# Shaping a minibinder for a CheW-like protein

The surface this binder covers lies on a CheW-like domain-containing protein from Marinobacterium. Strands, loops and a helix form a patch of aromatic and aliphatic side chains bordered by polar and charged groups.

Target sequence: MVEQAGVPLAGAERGAENTEVGDVRHGFQLGAHRLMLAAGTFAELASKTHICVLPDTPAWFSGFINHRGHTVPVYDLNLLLGQGATDLSRQYWILLIDRQPSTLGIILRQIPVALRDPEAIADDNSAHLPDPLASCQTGFYRVQQQCWGELDHHALIRHLKRSFRESAMPVVHNSNKNNELS

Starting binder, 67 residues: SEISSFYGYRLKIIFIPAEDGEYFVIIILLDKNGKPVASVVLDINLEDDEDIEFLEFLIKKLLKKVR

Computed backbone of the complex, before any changes:
């Protein structure tokens, strides 16, 4: 009970049972970028499962999986950052973030880690997240001399929703060529 | 013209609830073997007539890809 990462908040008081539980965050990497989830964010690794890949979707949308009977969207954020697609024929992990029905999956090329007692720090260039994730960053933290950027996954979801709608809209290339008169 | 009526093809629509009362919608056109051959993904608000009209437009566009 004590020392358990992800201990439910039920029964937790303001520091009443503060016996080494501490602040534990889920950390993950996208290339050289080190990210962590906000405090209290539920996350788990998916069991090995098949990603249902869909045609005509943005490349950064890997598809969906069935997780405990629910359809979960899965994203390759490395593609979103312009760093090339993850090769799904090789080792990868899916980090599931948040609880159903709002769960999303993030494809990772490195196993995620537990970050213990991260220290909030001032803005630090080494922990800046690149666009478009910069707009989803809510903090800067240090853990054992490495800097991590805090990601708000709700802001990420809003960005992805906007990006889907933009990708579904017709592209207009000829501003003056709508059925050109002769 | 297309030979693609709906014969041998199926349309599958998945609605995933979102936190703000909207739905993340996945629309999939499947061939006779169950393989996805076209799809559309977007968020919609089921109470917004413009979103419903846009959804209908995208479904029609998707169905035009059937051979």
């Amino acid at each position: 009970m004590v020392e358990q990462a992800g201990v439910p908040l039920a029964g937790a008081e303001r520091g009443a049972e503060n016996t080494e539980v501490g602040d534990v965050r889920h950390g993950f990497q996208l290339g050289a970028h080190r990210l962590m989830l906000a405090a209290g964010t539920f996350a788990e690794l998916a069991s090995k499962t098949h990603i249902c890949v869909l045609p005509d979707t943005p490349a950064w949308f890997s598809g969906f999986i069935n997780h405990r009977g629910h359809t979960v969207p899965v994203y390759d954020l490395n593609l979103l950052l312009g760093q090339g697609a993850t090769d799904l024929s090789r080792q990868y992990w899916i980090l599931l973030i948040d609880r159903q029905p709002s769960t999303l999956g993030i494809i990772l090329r490195q196993i995620p880690v537990a970050l213990r007692d991260p220290e909030a720090i001032a803005d630090d260039n080494s922990a800046h997240l690149p666009d478009p994730l910069a707009s989803c960053q809510t903090g800067f933290y240090r853990v054992q001399q490495q800097c991590w950027g805090e990601l708000d996954h709700h802001a990420l979801i809003r960005h992805l929703k906007r990006s889907f709608r933009e990708s579904a809209m017709p592209v207009v290339h000829n501003s003056n060529k709508n059925n050109e008169l002769s | 013209s297309e030979i693609s009526s709906f014969y041998g093809y199926r349309l599958k629509i998945i609605f995933i609830p979102a936190e703000d009362g909207e739905y993340f919608v996945i629309i999939i056109l499947l061939d006779k073997n169950g393989k996805p051959v076209a799809s559309v993904v977007l968020d919609i608000n089921l109470e917004d007539d413009e979103d419903i009209e846009f959804l209908e437009f995208l479904i029609k566009k998707l169905l035009k890809k059937v051979r």

The binder's strands meet the target's Leu54, Phe61, Phe64, Pro73 and Phe164, while its helix lies near the target's Arg165 to Pro170. All structures and outcomes here are computed predictions, untested by experiment. Every mutation is made in the binder, on the best design so far.

## Round 1: K32E/F54E

What happens when glutamate replaces both Lys32, a loop residue with no steady contact, and helix residue Phe54, which rests on the target's Met169? The pair ranks lower and yields no reliable binding pose, so the starting design stays. Trading a hydrophobic contact for a charge may be responsible, though neither mutation is tested alone.

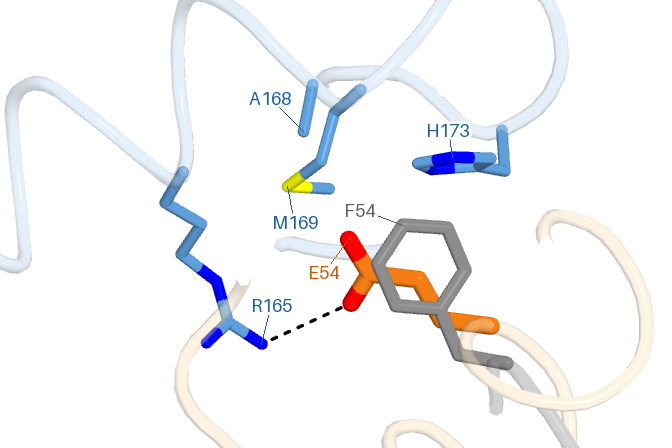
F54E near the target's Ala168 and Met169, with the old side chain gray, the new one orange and target residues blue. In every panel, a dashed line is a polar contact in that particular model; a bond that most other predictions lack is treated as absent in the text.

## Round 2: D43F/K65S

Strand residue Asp43 lies against the target's Lys161, and helix residue Lys65 forms a salt bridge with its Asp56. What does removing both charges do? Predicted affinity rises sharply, and both mutations are kept. Phe43 contacts the target's Ile157, Lys161 and Phe164, retaining a backbone hydrogen bond to Arg165, while Ser65 has no steady partner. The ring probably helps by covering nonpolar surface on the target's helix.

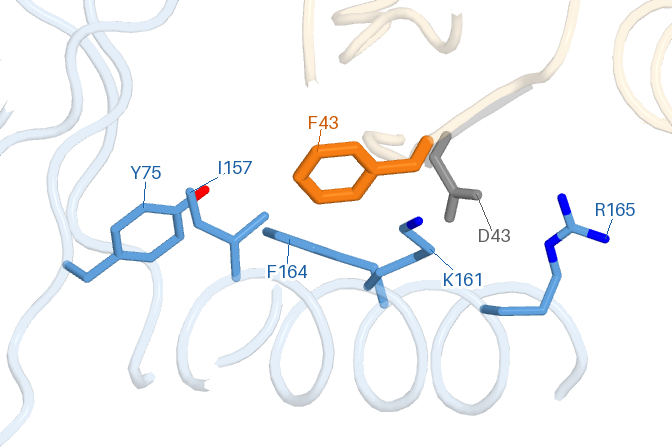
D43F among the target's Ile157, Lys161, Phe164 and Arg165.

## Round 3: E19P/V41I/D51E

On the strands, Glu19 hydrogen-bonds to the target's His154 and Val41 touches its Thr57, Phe61 and Phe164; on the helix, Asp51 pairs with its Arg165. How does changing all three fare? It comes out behind in the prediction and is dropped. Ile41 and Glu51 keep the same partners, but Pro19 loses the histidine contact, making it the likeliest cause.

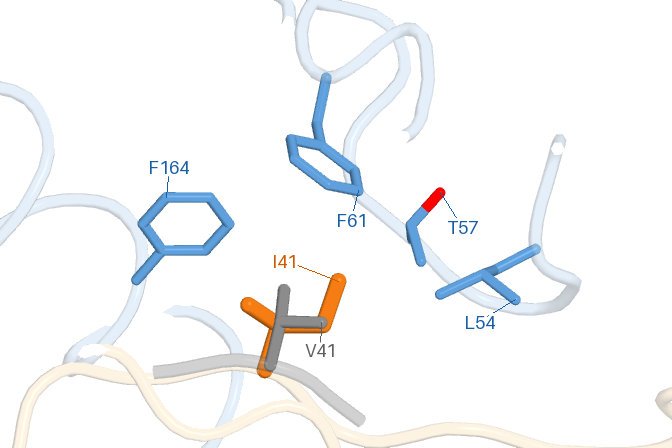
V41I beside the target's Thr57, Phe61 and Phe164.

## Round 4: P17G/L42T/K61Y

Strand residues Pro17 and Leu42 respectively rest on the target's Pro101 and graze its helix, while helix residue Lys61 brushes its Pro170. What follows from replacing them? Predicted affinity falls steeply, and the set is discarded. Tyr61 reaches the target's Val171, but Gly17 scarcely makes contact and the binder's Phe43 loses its backbone hydrogen bond. Glycine may loosen a segment that proline holds rigid.

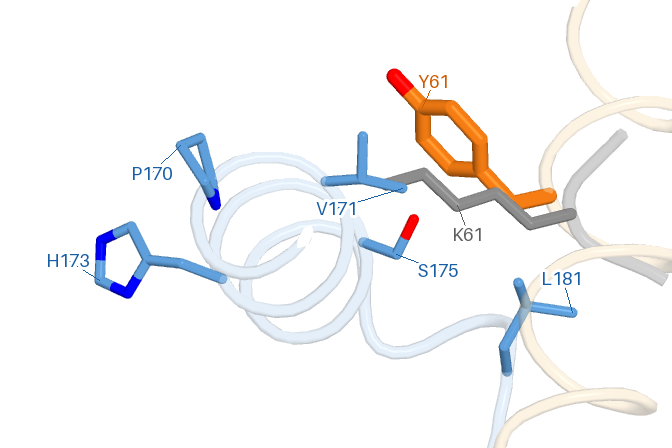
K61Y near the target's Pro170 and Val171.

## Round 5: F24M/A38S

Phe24 sits against the target's Phe61, Pro73 and Phe164, and Ala38, on the next strand, skims its Pro55 and Asp56. How do methionine and serine compare? The variant is predicted to bind more tightly and becomes the best design so far. Met24 keeps the same neighbors, Ser38 hydrogen-bonds to the target's Asp56, and the binder's Ser39 gains a backbone bond with the target's Pro55. Better loop anchoring, a more adaptable hydrophobic side chain, or both could explain the gain.

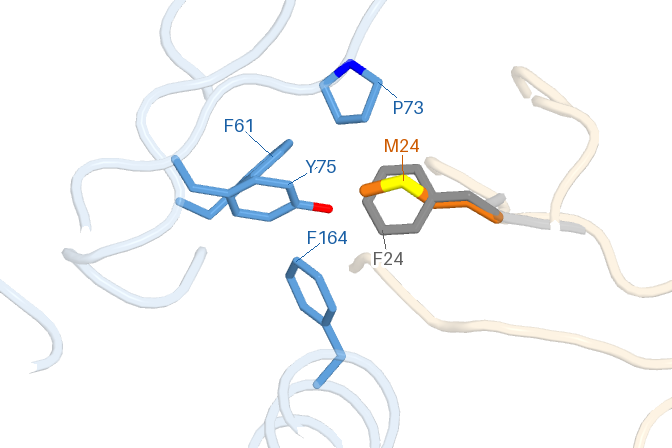
F24M among the target's Phe61, Pro73, Tyr75 and Phe164.

## Round 6: E22L/D51Y

Strand residue Glu22 and helix residue Asp51 form salt bridges with the target's Lys161 and Arg165, respectively. What if both become uncharged? The change is predicted to be damaging and is not kept. Leu22 still touches the lysine, while Tyr51 finds no steady partner. Removing negative charge beside this basic patch plausibly costs attraction.

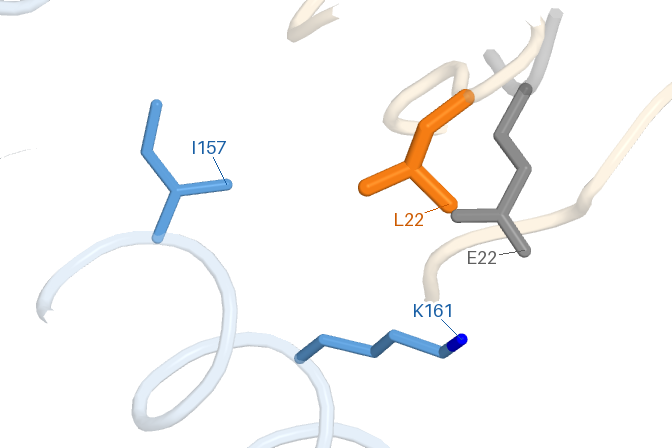
E22L beside the target's Ile157 and Lys161.

## Round 7: E19R/V41Y

What do larger side chains do at Glu19, bonded to the target's His154, and Val41, against its Phe61 and Phe164? The design ranks far lower and is set aside. Arg19 keeps the histidine and adds a salt bridge to the target's Asp98. Tyr41 hydrogen-bonds to the target's Ser167 but leaves Phe61, and the backbone-to-backbone bond from the binder's Ser39 disappears. Despite the added contacts, tyrosine may crowd the target's loop.

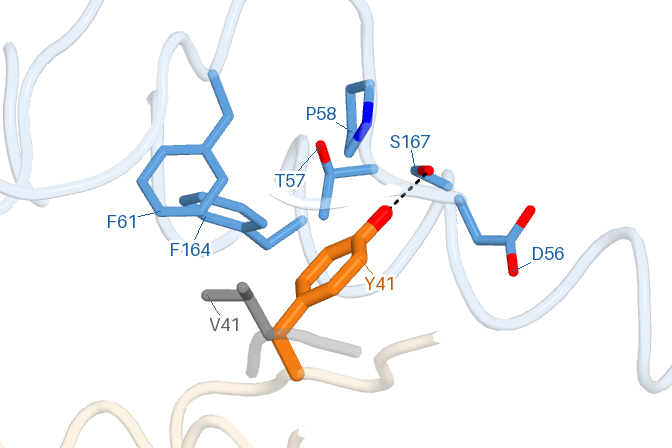
V41Y among the target's Thr57, Pro58, Phe61, Phe164 and Ser167.

## Round 8: A18S/S38P

Strand residue Ala18 has no steady contact, whereas Ser38 bonds to the target's Asp56. Where do serine and proline take the design? It is predicted to bind much more weakly, so neither is retained. Ser18 only grazes the target's Ile157, and binder positions 38 and 39 lose hydrogen bonds to the target's loop. Proline, lacking both a hydroxyl and a backbone NH, probably suits this strand poorly.

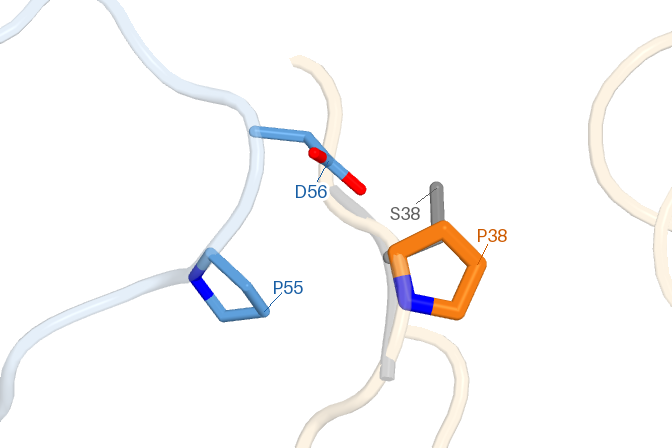
S38P beside the target's Pro55 and Asp56.

## Round 9: P36L/D51W

Loop residue Pro36 leans on the target's Pro55, and Asp51 still pairs with its Arg165. What is the effect of bulkier hydrophobic residues? Predicted affinity falls, and the best design so far stands. Leu36 keeps its neighbor, but Trp51 has no steady contact, the binder shifts, and its Phe54 and Leu58 lose packing. Tryptophan may unsettle the seating of the binder's helix.

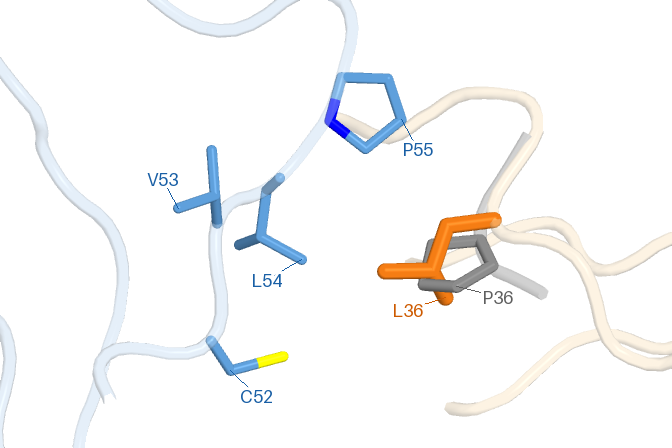
P36L near the target's Val53, Leu54 and Pro55.

## Round 10: A18S/L58K/K61E

Ala18 remains unpartnered, while in the helix Leu58 rests on the target's Ala168 and Lys61 just brushes it. How does this more polar trio do? It comes out ahead in the prediction, and all three carry forward. In a shifted pose, Ser18 hydrogen-bonds to the target's Lys161, and the binder's Ile16, Pro17 and Glu19 gain contacts with the target's Pro73, Gln100 and Ser102. These gains seem to outweigh losses that include the salt bridge from the binder's Asp51. A18S also appears in round 8, a reminder that outcomes belong to whole combinations.

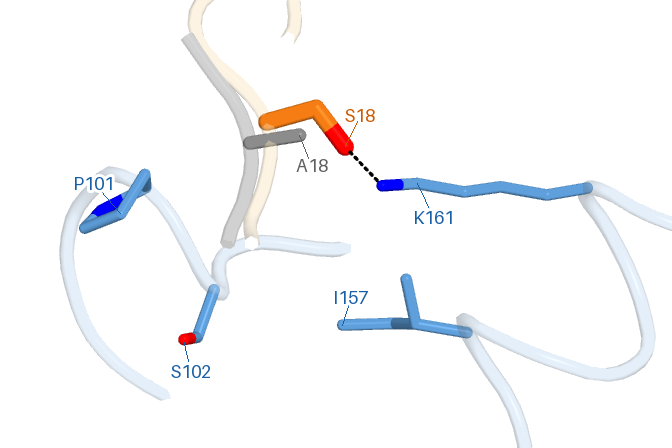
A18S near the target's Ser102, Ile157 and Lys161.

## Round 11: E19T/I28R

Glu19 now engages the target's Pro101, Ser102, His154, Ile157 and Lys161, and strand residue Ile28 covers its Leu54 and Phe64. What do threonine and arginine bring? The pair ranks lower and is dropped. Thr19 holds only the lysine, and the binder's Ser18 loses its hydrogen bond. Arg28 keeps its neighbors but places a charge near hydrophobic surface. Either effect could account for the decline.

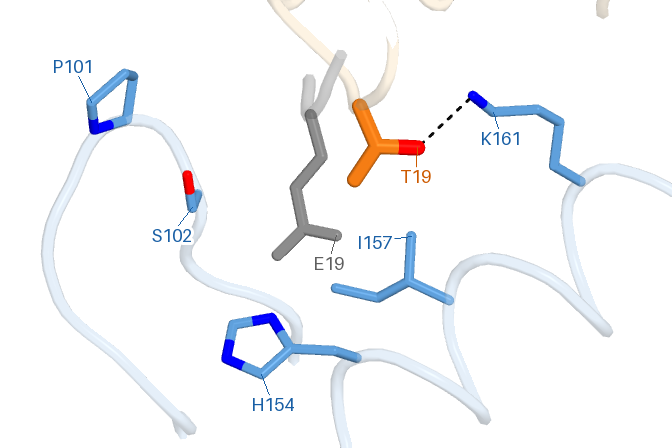
E19T among the target's Pro101, Ser102, His154 and Lys161.

## Round 12: S18M/I26F/V41W

Ser18 bonds to the target's Lys161, strand residue Ile26 hardly reaches its Leu54, Phe61 and Phe64, and Val41 meets its Phe61 and Phe164. What if all three grow? The enlargement is predicted to be damaging and is left behind. Each new side chain finds packing, but the pose moves, and the binder's Ile16, Pro17 and Glu19 lose the target's Thr71, Gln100 and Ser102. Extra bulk may displace that strand.

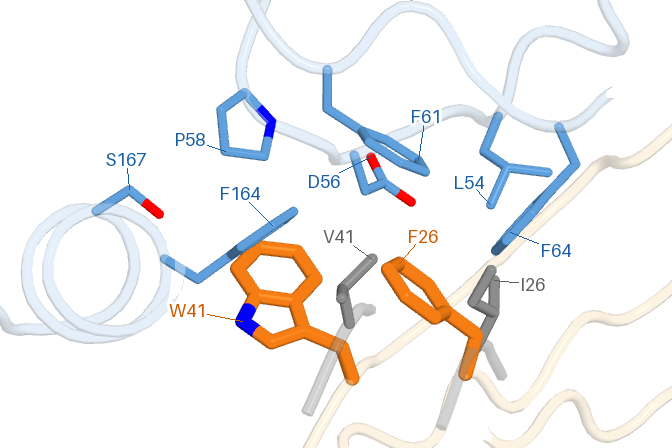
V41W and I26F among the target's Leu54, Pro58, Phe61, Phe64 and Phe164.

## Round 13: E22K/M24Y/P36F

Glu22 pairs with the target's Lys161 and Arg165, Met24 nestles against its Phe61, Pro73 and Phe164, and Pro36 touches its Pro55. How do a charge reversal and two aromatic rings fare? They come out far behind in the prediction and are discarded. Lys22 forfeits the salt bridges, Tyr24 leaves the target's Phe61 and bonds to Tyr75, and Phe36 keeps its partner as the pose shifts. Charge repulsion and crowding are plausible causes.

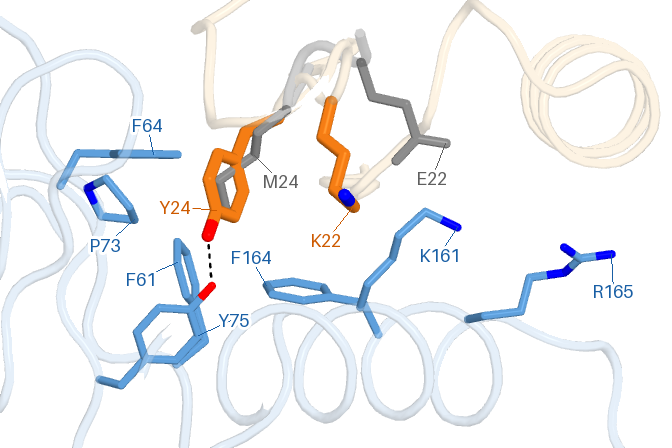
M24Y and E22K near the target's Phe61, Tyr75, Lys161 and Arg165.

## Round 14: E22S/M24K/V40G

What if the salt-bridging Glu22 becomes serine, Met24 in its hydrophobic cluster becomes lysine, and Val40, with no steady target contact, becomes glycine? The variant ranks far lower and is not kept. No dependable pose emerges, so contacts cannot explain it. Chemistry suggests penalties for losing charge pairs, burying lysine and weakening a strand with glycine.

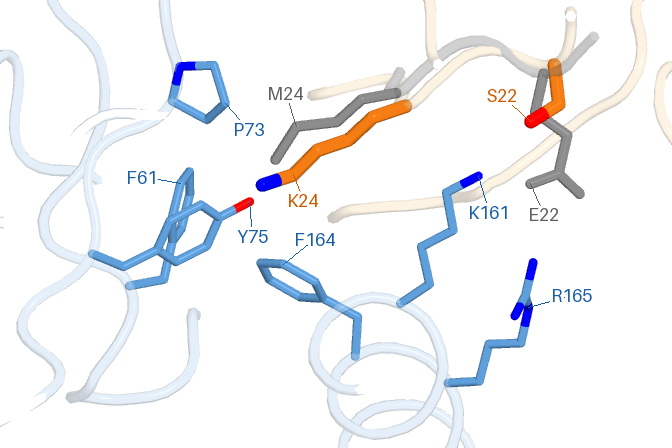
M24K and E22S, laid onto the earlier design's pose, near the target's Phe61, Pro73, Lys161 and Phe164.

## Round 15: S38K/S39Y/V41I

Ser38 and Ser39 hydrogen-bond to the target's Asp56 and Pro55 backbone, while Val41 contacts its Phe61 and Phe164. What comes of enlarging this stretch? The mutations are predicted to be severely damaging and are dropped. The binder's placement is too uncertain to read contacts from, but the small serines may fit the target's loop in a way that larger residues cannot.

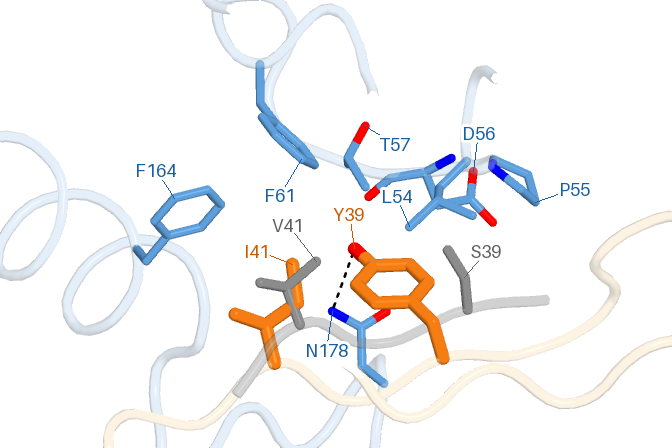
S39Y and V41I near the target's Leu54, Pro55, Asp56 and Phe61.

## The resulting design

The best design overall comes from round 10, combining D43F/K65S, F24M/A38S and A18S/L58K/K61E. It ranks far higher than the start, with a confidently predicted interface.

Final sequence: SEISSFYGYRLKIIFIPSEDGEYMVIIILLDKNGKPVSSVVLFINLEDDEDIEFLEFKIKELLKSVR

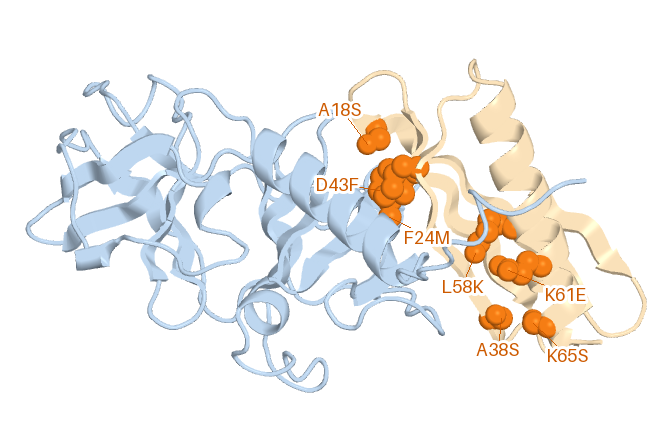
The whole final complex, with the target pale blue, the binder pale orange and side chains that differ from the start as orange spheres.

## What does this target want from a binder?

The predictions favor a hydrophobic strand face of mostly moderate-sized side chains. The binder's Ile14, Ile16, Met24, Ile28 and Val41 cover the target's Leu54, Phe61, Phe64, Pro73 and Phe164, and an aromatic residue at binder position 43 lies against the target's helix. The binder's Pro17 and Pro36 meet the flanking loops.

Around that core, they favor matched polar groups: serines at binder positions 38 and 39 for the target's Asp56 and Pro55, serine at 18 for its Lys161, glutamate at 19 for its Ser102 and His154, and glutamate at 22 for its Lys161 and Arg165.

Because mutations come in groups, the cautions are inferences. The predictions disfavor combinations that put charge at binder position 24 or 28, large rings at 39, 41 or 51, glycine at 17 or proline at 38, or that replace Glu19 or Glu22. Added contacts alone do not ensure tighter predicted binding, since what they displace appears to matter too.